# Substitutions in a minibinder against a helix-turn-helix regulator

The target is a helix-turn-helix transcriptional regulator from Alcaligenaceae, or possibly one domain of it.

Target sequence: MGDANKLGDSPFSVLTPRERDVMDYVARGKPNKIIAAELGVSQRTVEAHRARIFQKMQVRNAVELAHCVLSQRRFN

Starting binder sequence: SMKALAKALIALLREAAKEAKSPEAKNTFRQALDLFADDEGAEKPFSPVDIIDLLEDFLYDFERFARNNPDIVEHVRRMREILDKMKALNQ

Folding the sequences together gives this model.
Amino acid sequence: MGDANKLGDSPFSVLTPRERDVMDYVARGKPNKIIAAELGVSQRTVEAHRARIFQKMQVRNAVELAHCVLSQRRFN
Amino acid sequence: SMKALAKALIALLREAAKEAKSPEAKNTFRQALDLFADDEGAEKPFSPVDIIDLLEDFLYDFERFARNNPDIVEHVRRMREILDKMKALNQ
């Protein structure tokens, strides 16, 4: 039971497909260097995606984002 | 050239930011401007792969904003054309 994708109107629906990819890496604790290598882009590009994710999710950092992800999965 | 396309993109972003109506749209165009242009309005150095990745992501949101704001439809359409040209130059 914990499949947030079955709720339809999840809090993650405001994210673009690329932002959801980056969110998954951040929630798993991967550092920017690793994320950049996985996506084939610069670390500056990863930082730009992270800034947009944090704004859209109304969180200030990766820790708050991870808590948001865990809270959503736990209550779904 | 990639430089000319980036300059055209910045001009379109500036115009779209003026015409955007919702706070979300205005902020998103400003984010793109701040990312792609320096304080003097010149394009910041990004590799073609990086520009394409970021612009495609922004366009996902920009096209959503344009569905309900006819004043930015043409600006956003031209931004998509710029992305397509950048992709063609890059591969």
């Amino acid at each position: 039971m914990g499949d947030a994708n079955k709720l339809g109107d999840s809090p993650f629906s405001v994210l673009t497909p690329r932002e959801r990819d980056v969110m998954d890496y951040v929630a798993r604790g991967k550092p920017n260097k690793i994320i950049a290598a996985e996506l084939g882009v610069s670390q500056r590009t990863v930082e730009a995606h992270r800034a947009r994710i944090f704004q859209k999710m109304q969180v200030r950092n990766a820790v708050e984002l991870a808590h948001c992800v865990l809270s959503q999965r736990r209550f779904n | 050239s990639m430089k000319a396309l980036a300059k055209a993109l910045i001009a379109l972003l500036r115009e779209a930011a003026k015409e955007a109506k919702s706070p979300e749209a205005k902020n998103t165009f400003r984010q793109a401007l701040d990312l792609f242009a320096d304080d003097e309005g010149a394009e910041k150095p990004f590799s073609p792969v990086d520009i394409i990745d970021l612009l495609e992501d922004f366009l996902y949101d920009f096209e959503r904003f344009a569905r309900n704001n006819p004043d930015i439809v043409e600006h956003v359409r031209r931004m998509r054309e710029i992305l397509d040209k950048m992709k063609a130059l890059n591969q």

All structures and binding outcomes described here are computed predictions, not measurements.

## Round 1: D57E

D57, on the binder's third helix, hydrogen-bonds to the target's T16 and H49 and forms a salt bridge with R52, while lying near the like-charged E19. Next to the starting sequence, which is the initial working design, the D57E variant is predicted to bind far worse.

Glutamate keeps the bond to T16 and rests against R18 and H49, but loses the H49 hydrogen bond and the salt bridge. The longer side chain probably fits poorly, and its charge remains close to E19.

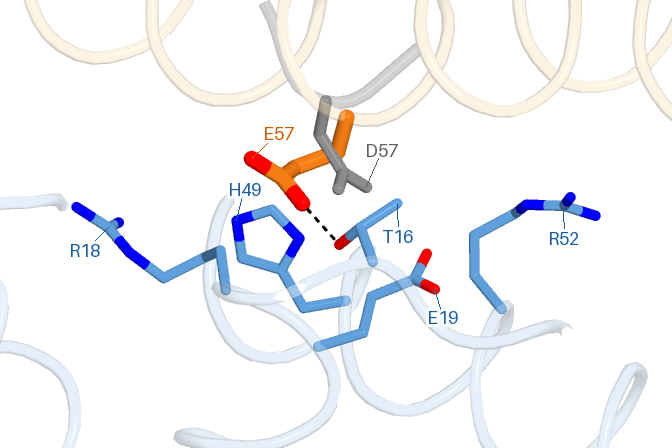
D57E beside target T16, R18, E19, H49 and R52, with the old side chain gray, the new one orange and target residues blue. Dashes in these pictures mark polar contacts in a single prediction; only those that persist from model to model count as bonds in the text.

## Round 2: D50N

The binder's D50, early in the third helix, hydrogen-bonds to target T45 and to both the side chain and backbone of S42. Carrying D50N, the binder is essentially unchanged in predicted binding, and the working design stays as it is.

Asparagine preserves these bonds, while contacts around target R44 rearrange. Shape and hydrogen bonding therefore seem to matter more here than negative charge.

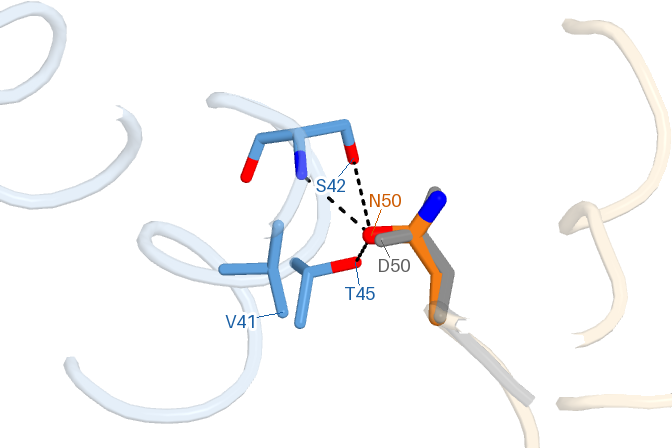
D50N with target V41, S42 and T45.

## Round 3: F46K+D50A

F46, in the loop before the binder's third helix, lies against target R44, and D50 bonds to target S42 and T45. With F46K+D50A, the binder is expected to bind far less avidly.

No reliable bound arrangement emerges. Alanine cannot make aspartate's side-chain hydrogen bonds, and lysine could bring positive charge near R44, so either substitution may be responsible.

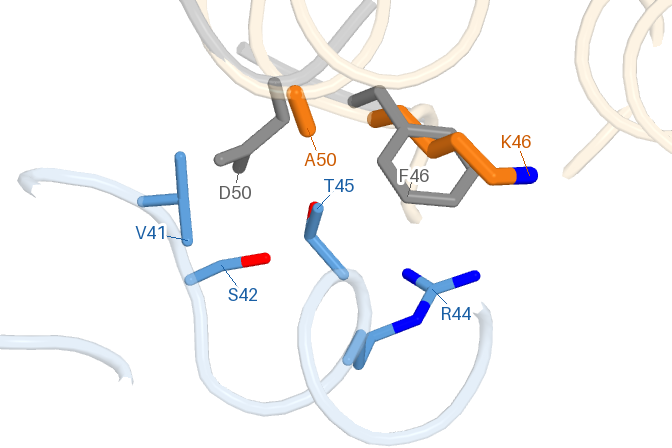
F46K+D50A with target V41, S42, R44 and T45.

## Round 4: A42R+F58Y

The binder's A42 is a loop residue with no persistent target contact, whereas F58, on the third helix, leans on target R52. Next to the working design, the A42R+F58Y variant is predicted to bind better, and it becomes the new working design.

The new arginine also makes no lasting contact, and tyrosine meets R52 as phenylalanine did. Aromatic rings suit arginine's flat, charged end, but the contacts do not explain the gain, and neither substitution can be credited alone.

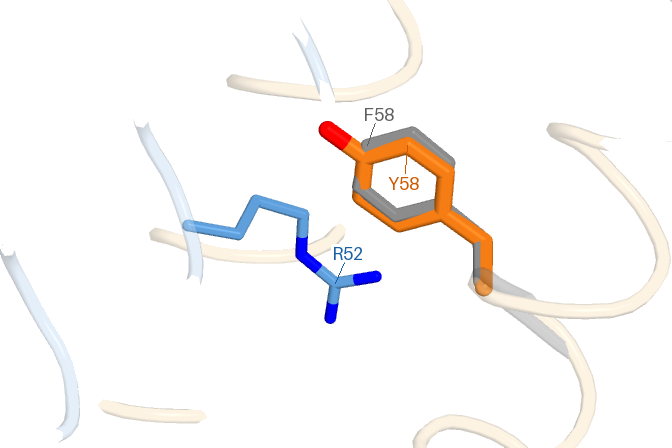
F58Y with target R52.

## Round 5: F46I+D53M

Binder F46 touches target R44. D53, on the third helix, forms a salt bridge with target R18, hydrogen-bonds to H49 and contacts V41. Carrying F46I+D53M, the binder is severely impaired in predicted binding relative to the working design.

Its placement on the target becomes uncertain. Methionine cannot replace the charge pairing with R18, a plausible cost, although isoleucine in the loop may also contribute.

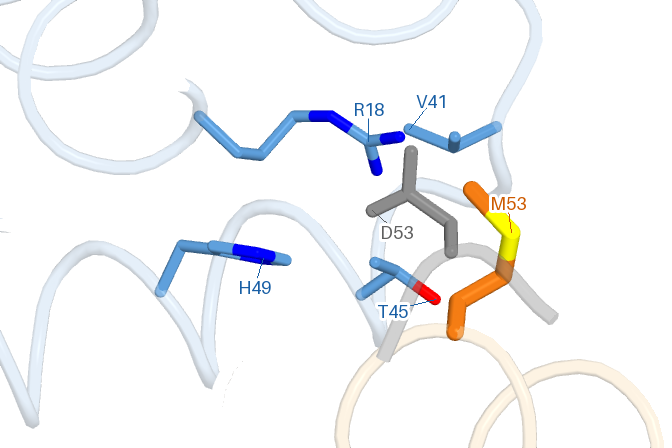
D53M with target R18, V41, T45 and H49.

## Round 6: L35Y

L35, on the binder's second helix, makes a nonpolar contact with target A48. With L35Y, the binder is expected to bind less avidly than the working design.

Tyrosine still touches A48, so no lost contact accounts for the decline. A bulky ring with a polar tip may simply suit this small nonpolar spot less well than leucine.

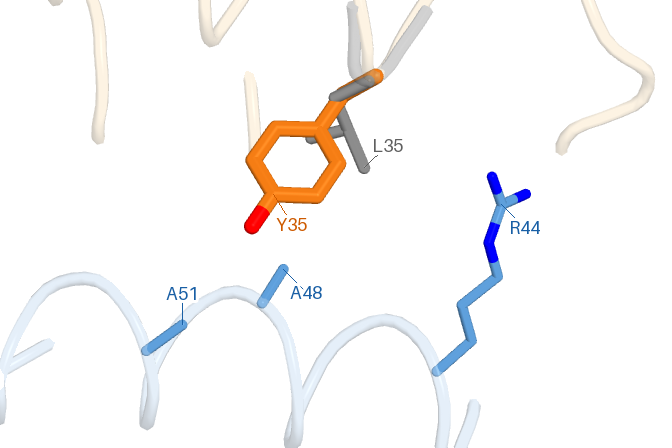
L35Y with target R44, A48 and A51.

## Round 7: P45A+Y58H

In the working design, the binder's loop residue P45 only grazes target R44, and Y58 rests against target R52. By comparison, the P45A+Y58H variant is predicted to bind far worse.

Alanine makes a backbone hydrogen bond to R44, histidine stays against R52, and binder R64 reaches the target backbone at S13 and V14. However, binder Q31 and L35 lose their contacts with target Q55 and A48. A looser loop or a smaller ring could be unsettling the second helix.

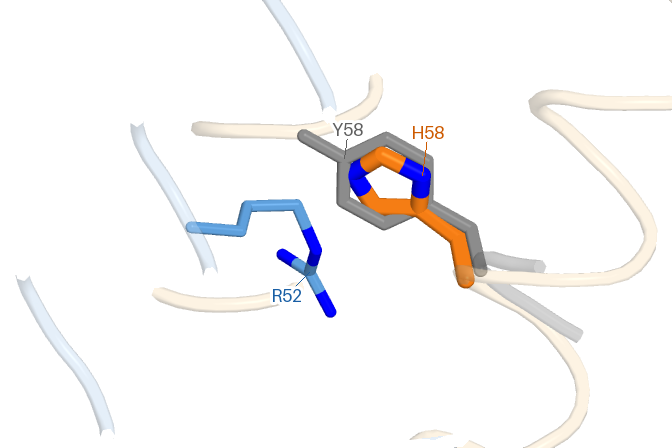
Y58H with target R52.

## Round 8: L54V+Y58D

On the binder's third helix, L54 sits against target T45 and Y58 against target R52. Carrying L54V+Y58D, the binder falls far below the working design in modelled binding.

Valine touches T45, A48 and R52, and the new aspartate forms a salt bridge with R52 but lies near the target's acidic E19. Binder L35 loses target A48, and binder D57 its bond to target H49. The new ion pair apparently cannot offset some combination of repulsion and reduced nonpolar bulk.

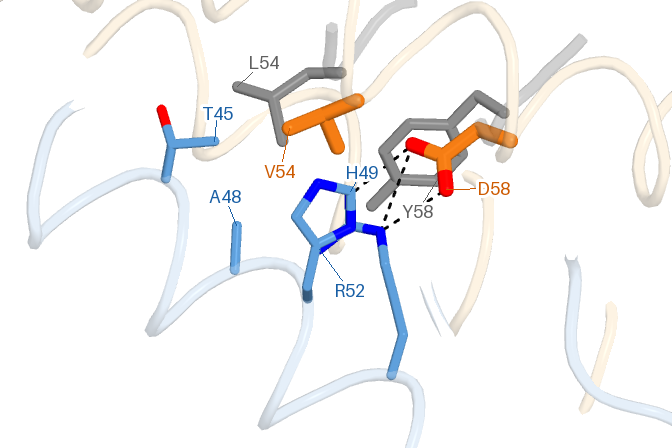
L54V+Y58D with target T45, A48, H49 and R52.

## Round 9: F46V

Here the binder's F46, whose ring lies against target R44, changes alone. With F46V, the computed binding is far weaker than that of the working design.

Valine holds no steady contact with the target, and binder L35 leaves target A48. A short side chain that branches next to the backbone may fill the space poorly or alter the loop's shape.

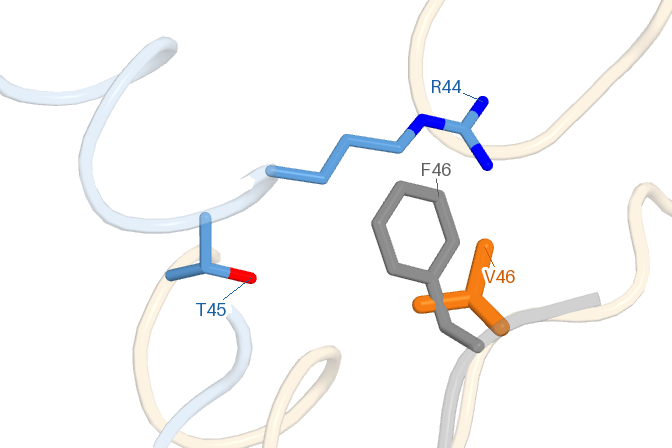
F46V with target R44 and T45.

## Round 10: F46L+D50F

These substitutions replace both the binder's ring beside target R44 and the aspartate bonded to target S42 and T45. Next to the working design, the F46L+D50F variant is predicted to bind far worse.

The binder shifts on the target. Leucine makes no consistent contact, while the new phenylalanine lies against R44, T45 and A48. Its packing probably cannot replace the lost hydrogen bonds, though the effects of the two changes cannot be separated.

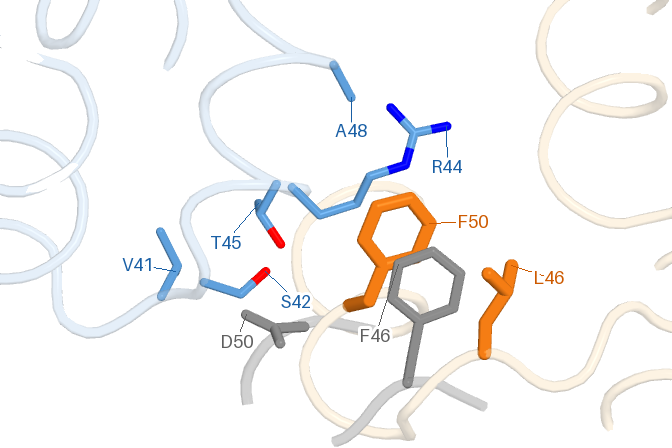
F46L+D50F with target V41, S42, R44, T45 and A48.

## Round 11: D53H+D61S

Both binder aspartates lie on the third helix. D53 pairs with target R18 and bonds to H49, while D61 pairs with target R52 and K56 despite the nearby E19. Carrying D53H+D61S, the binder is greatly impaired in predicted binding against the working design.

No dependable complex is modelled. Removing both acids probably leaves these basic target residues short of partners, but which loss matters more is unresolved.

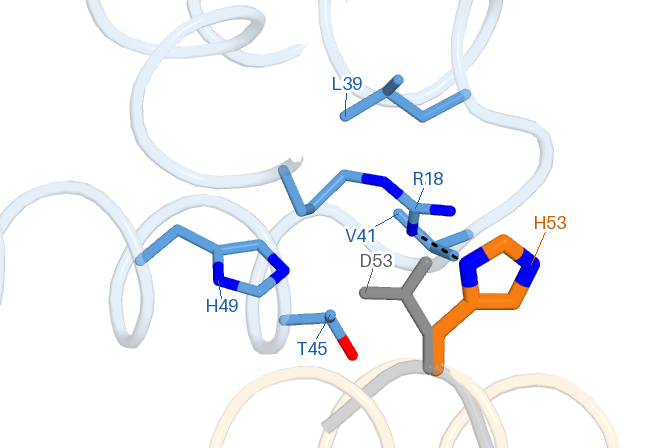
D53H with target R18, L39, V41, T45 and H49.

## Round 12: L35Y+D50L

Binder L35 contacts target A48, and binder D50 hydrogen-bonds to target S42 and T45. With L35Y+D50L, the binder is expected to bind far less avidly than the working design.

The variant has no well-defined position on the target. L35Y alone costs less, which suggests that leucine at position 50, about the size of aspartate but nonpolar, adds to the damage.

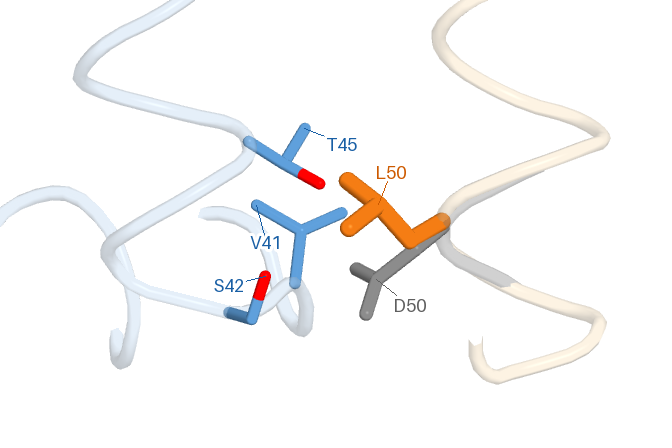
D50L, with the variant laid onto the earlier design's pose, beside target V41, S42 and T45.

## Round 13: L35W+V49F

Binder L35 meets target A48, while V49, on the third helix, just brushes target G40 and V41. Next to the working design, the L35W+V49F variant is predicted to bind far worse.

Both rings keep much the same contacts as the residues they replace, but binder L54 trades target T45 for A48. The added bulk may disturb how the helices seat, consistent with the result for L35Y, although V49F could share the responsibility.

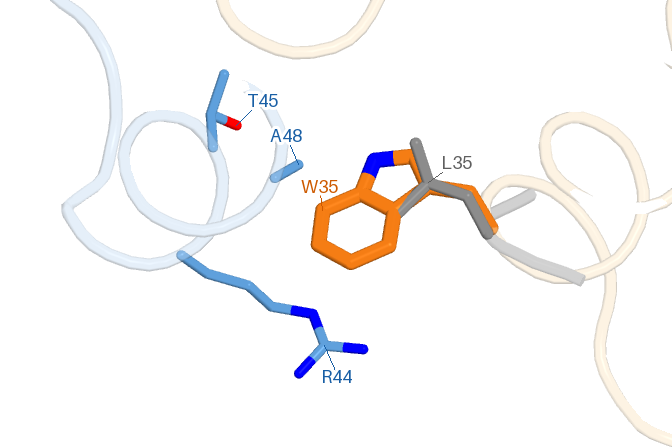
L35W with target R44, T45 and A48.

## Round 14: Q31N

Q31, on the binder's second helix, hydrogen-bonds to target Q55. Carrying Q31N, the binder is about level with the working design in predicted binding, and the substitution is not kept.

The shorter asparagine scarcely reaches Q55. That hydrogen bond seems to contribute little, perhaps because water can satisfy both amides instead.

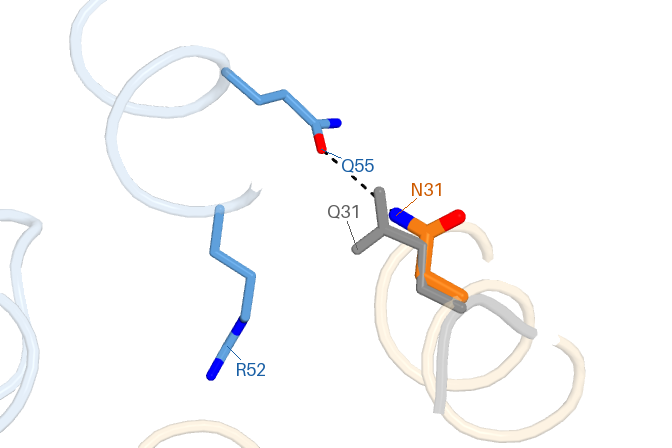
Q31N with target R52 and Q55.

## Round 15: F46M

Methionine replaces the binder's F46, the loop residue beside target R44. With F46M, the binder is expected to bind about as well as before, and the working design retains phenylalanine.

Like valine, methionine has no steady target contact, and binder L35 again loses target A48, so those losses alone cannot explain the F46V result. A long, unbranched side chain may support the loop better. New hydrogen bonds from binder R64 to the target backbone at S13 and V14 may also compensate.

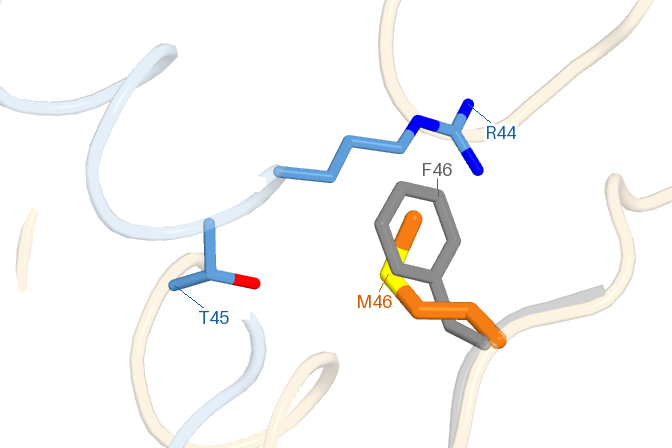
F46M with target R44 and T45.

## Round 16: L54F

The binder's L54 lies against target T45, between D50 and D57 along its own helix. Next to the working design, the L54F variant is predicted to bind far worse.

Phenylalanine reaches target A48 as well as T45, but binder D57 loses its hydrogen bond to target H49. The larger ring probably crowds a closely fitted part of the interface, so extra contact need not mean a better fit.

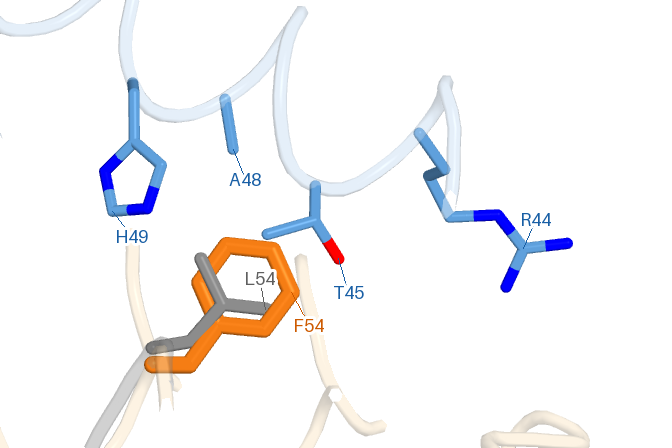
L54F with target R44, T45, A48 and H49.

## Round 17: D50S

Binder D50, hydrogen-bonded to target S42 and T45, is exchanged for a smaller polar residue. Carrying D50S, the binder is far weaker than the working design in computed binding.

No trustworthy binding geometry is found. Since asparagine is tolerated, polarity alone appears insufficient: serine probably lacks the reach and the branched polar end needed to engage S42 and T45 together.

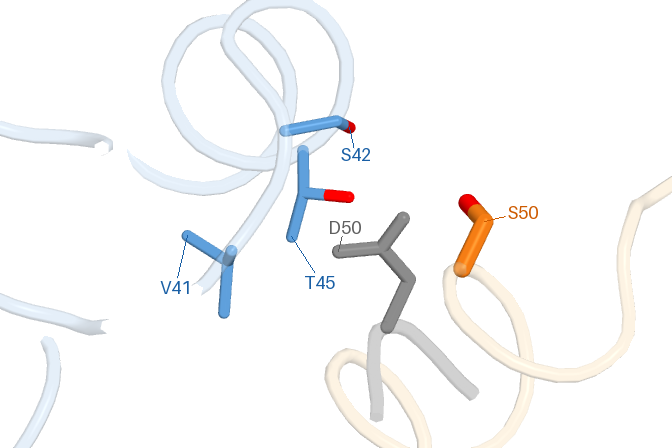
D50S with target V41, S42 and T45.

## Round 18: D57S

Binder D57 bonds to target T16 and H49 and pairs with R52, close to the acidic E19. With D57S, the binder is expected to bind more avidly, and this variant becomes the working design.

Serine keeps only the hydrogen bond to T16, and binder D53 gains contact with target T45. Both serine and glutamate give up the R52 salt bridge and the H49 bond, but only serine reduces bulk and removes the charge beside E19. That relief plausibly outweighs the lost interactions.

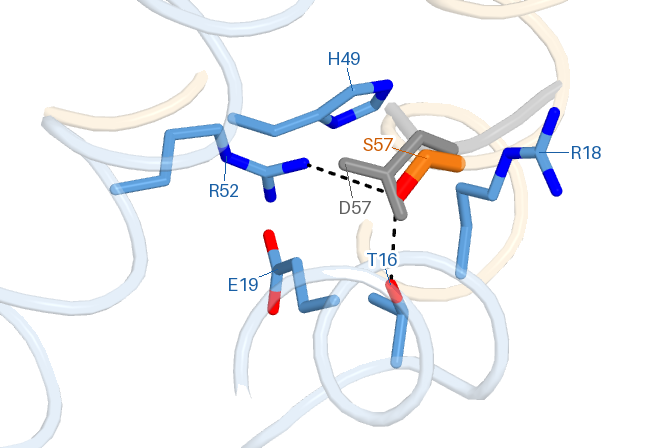
D57S with target T16, R18, E19, H49 and R52.

## The resulting design

The best design overall carries A42R+F58Y+D57S. It is predicted to bind far better than the starting sequence, with a confidently modelled interface.

Final binder sequence: SMKALAKALIALLREAAKEAKSPEAKNTFRQALDLFADDEGREKPFSPVDIIDLLESYLYDFERFARNNPDIVEHVRRMREILDKMKALNQ

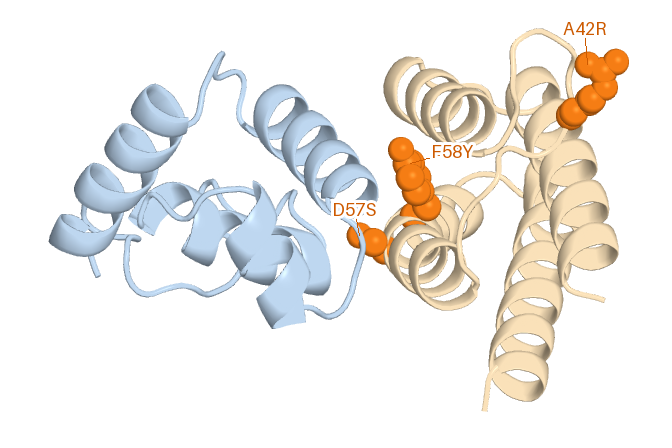
The whole final complex, with the target pale blue, the binder pale orange and the side chains that differ from the start shown as orange spheres.

## What the target wants from a binder

The predictions favor an interface carried by the binder's third helix. Position 50 needs aspartate or asparagine to hydrogen-bond with target S42 and T45. Leucine suits position 54, against target T45 and H49, and a small, neutral hydrogen-bonding residue suits position 57, beside target T16 and E19.

The favored design also keeps acids at 53, facing target R18, and at 61, facing target R52 and K56, with an aromatic ring at 58 against R52. The evidence for these positions comes only from paired substitutions. Binder Y60 covers target T16 and P17 but is untested.

Outside that helix, the predictions favor leucine at 35, against target A48, and phenylalanine or methionine at loop position 46, while the hydrogen bond from Q31 appears dispensable. They argue against larger aromatic residues at 35 and 54, valine at 46, short or nonpolar residues at 50, and an acid, especially a long one, at 57.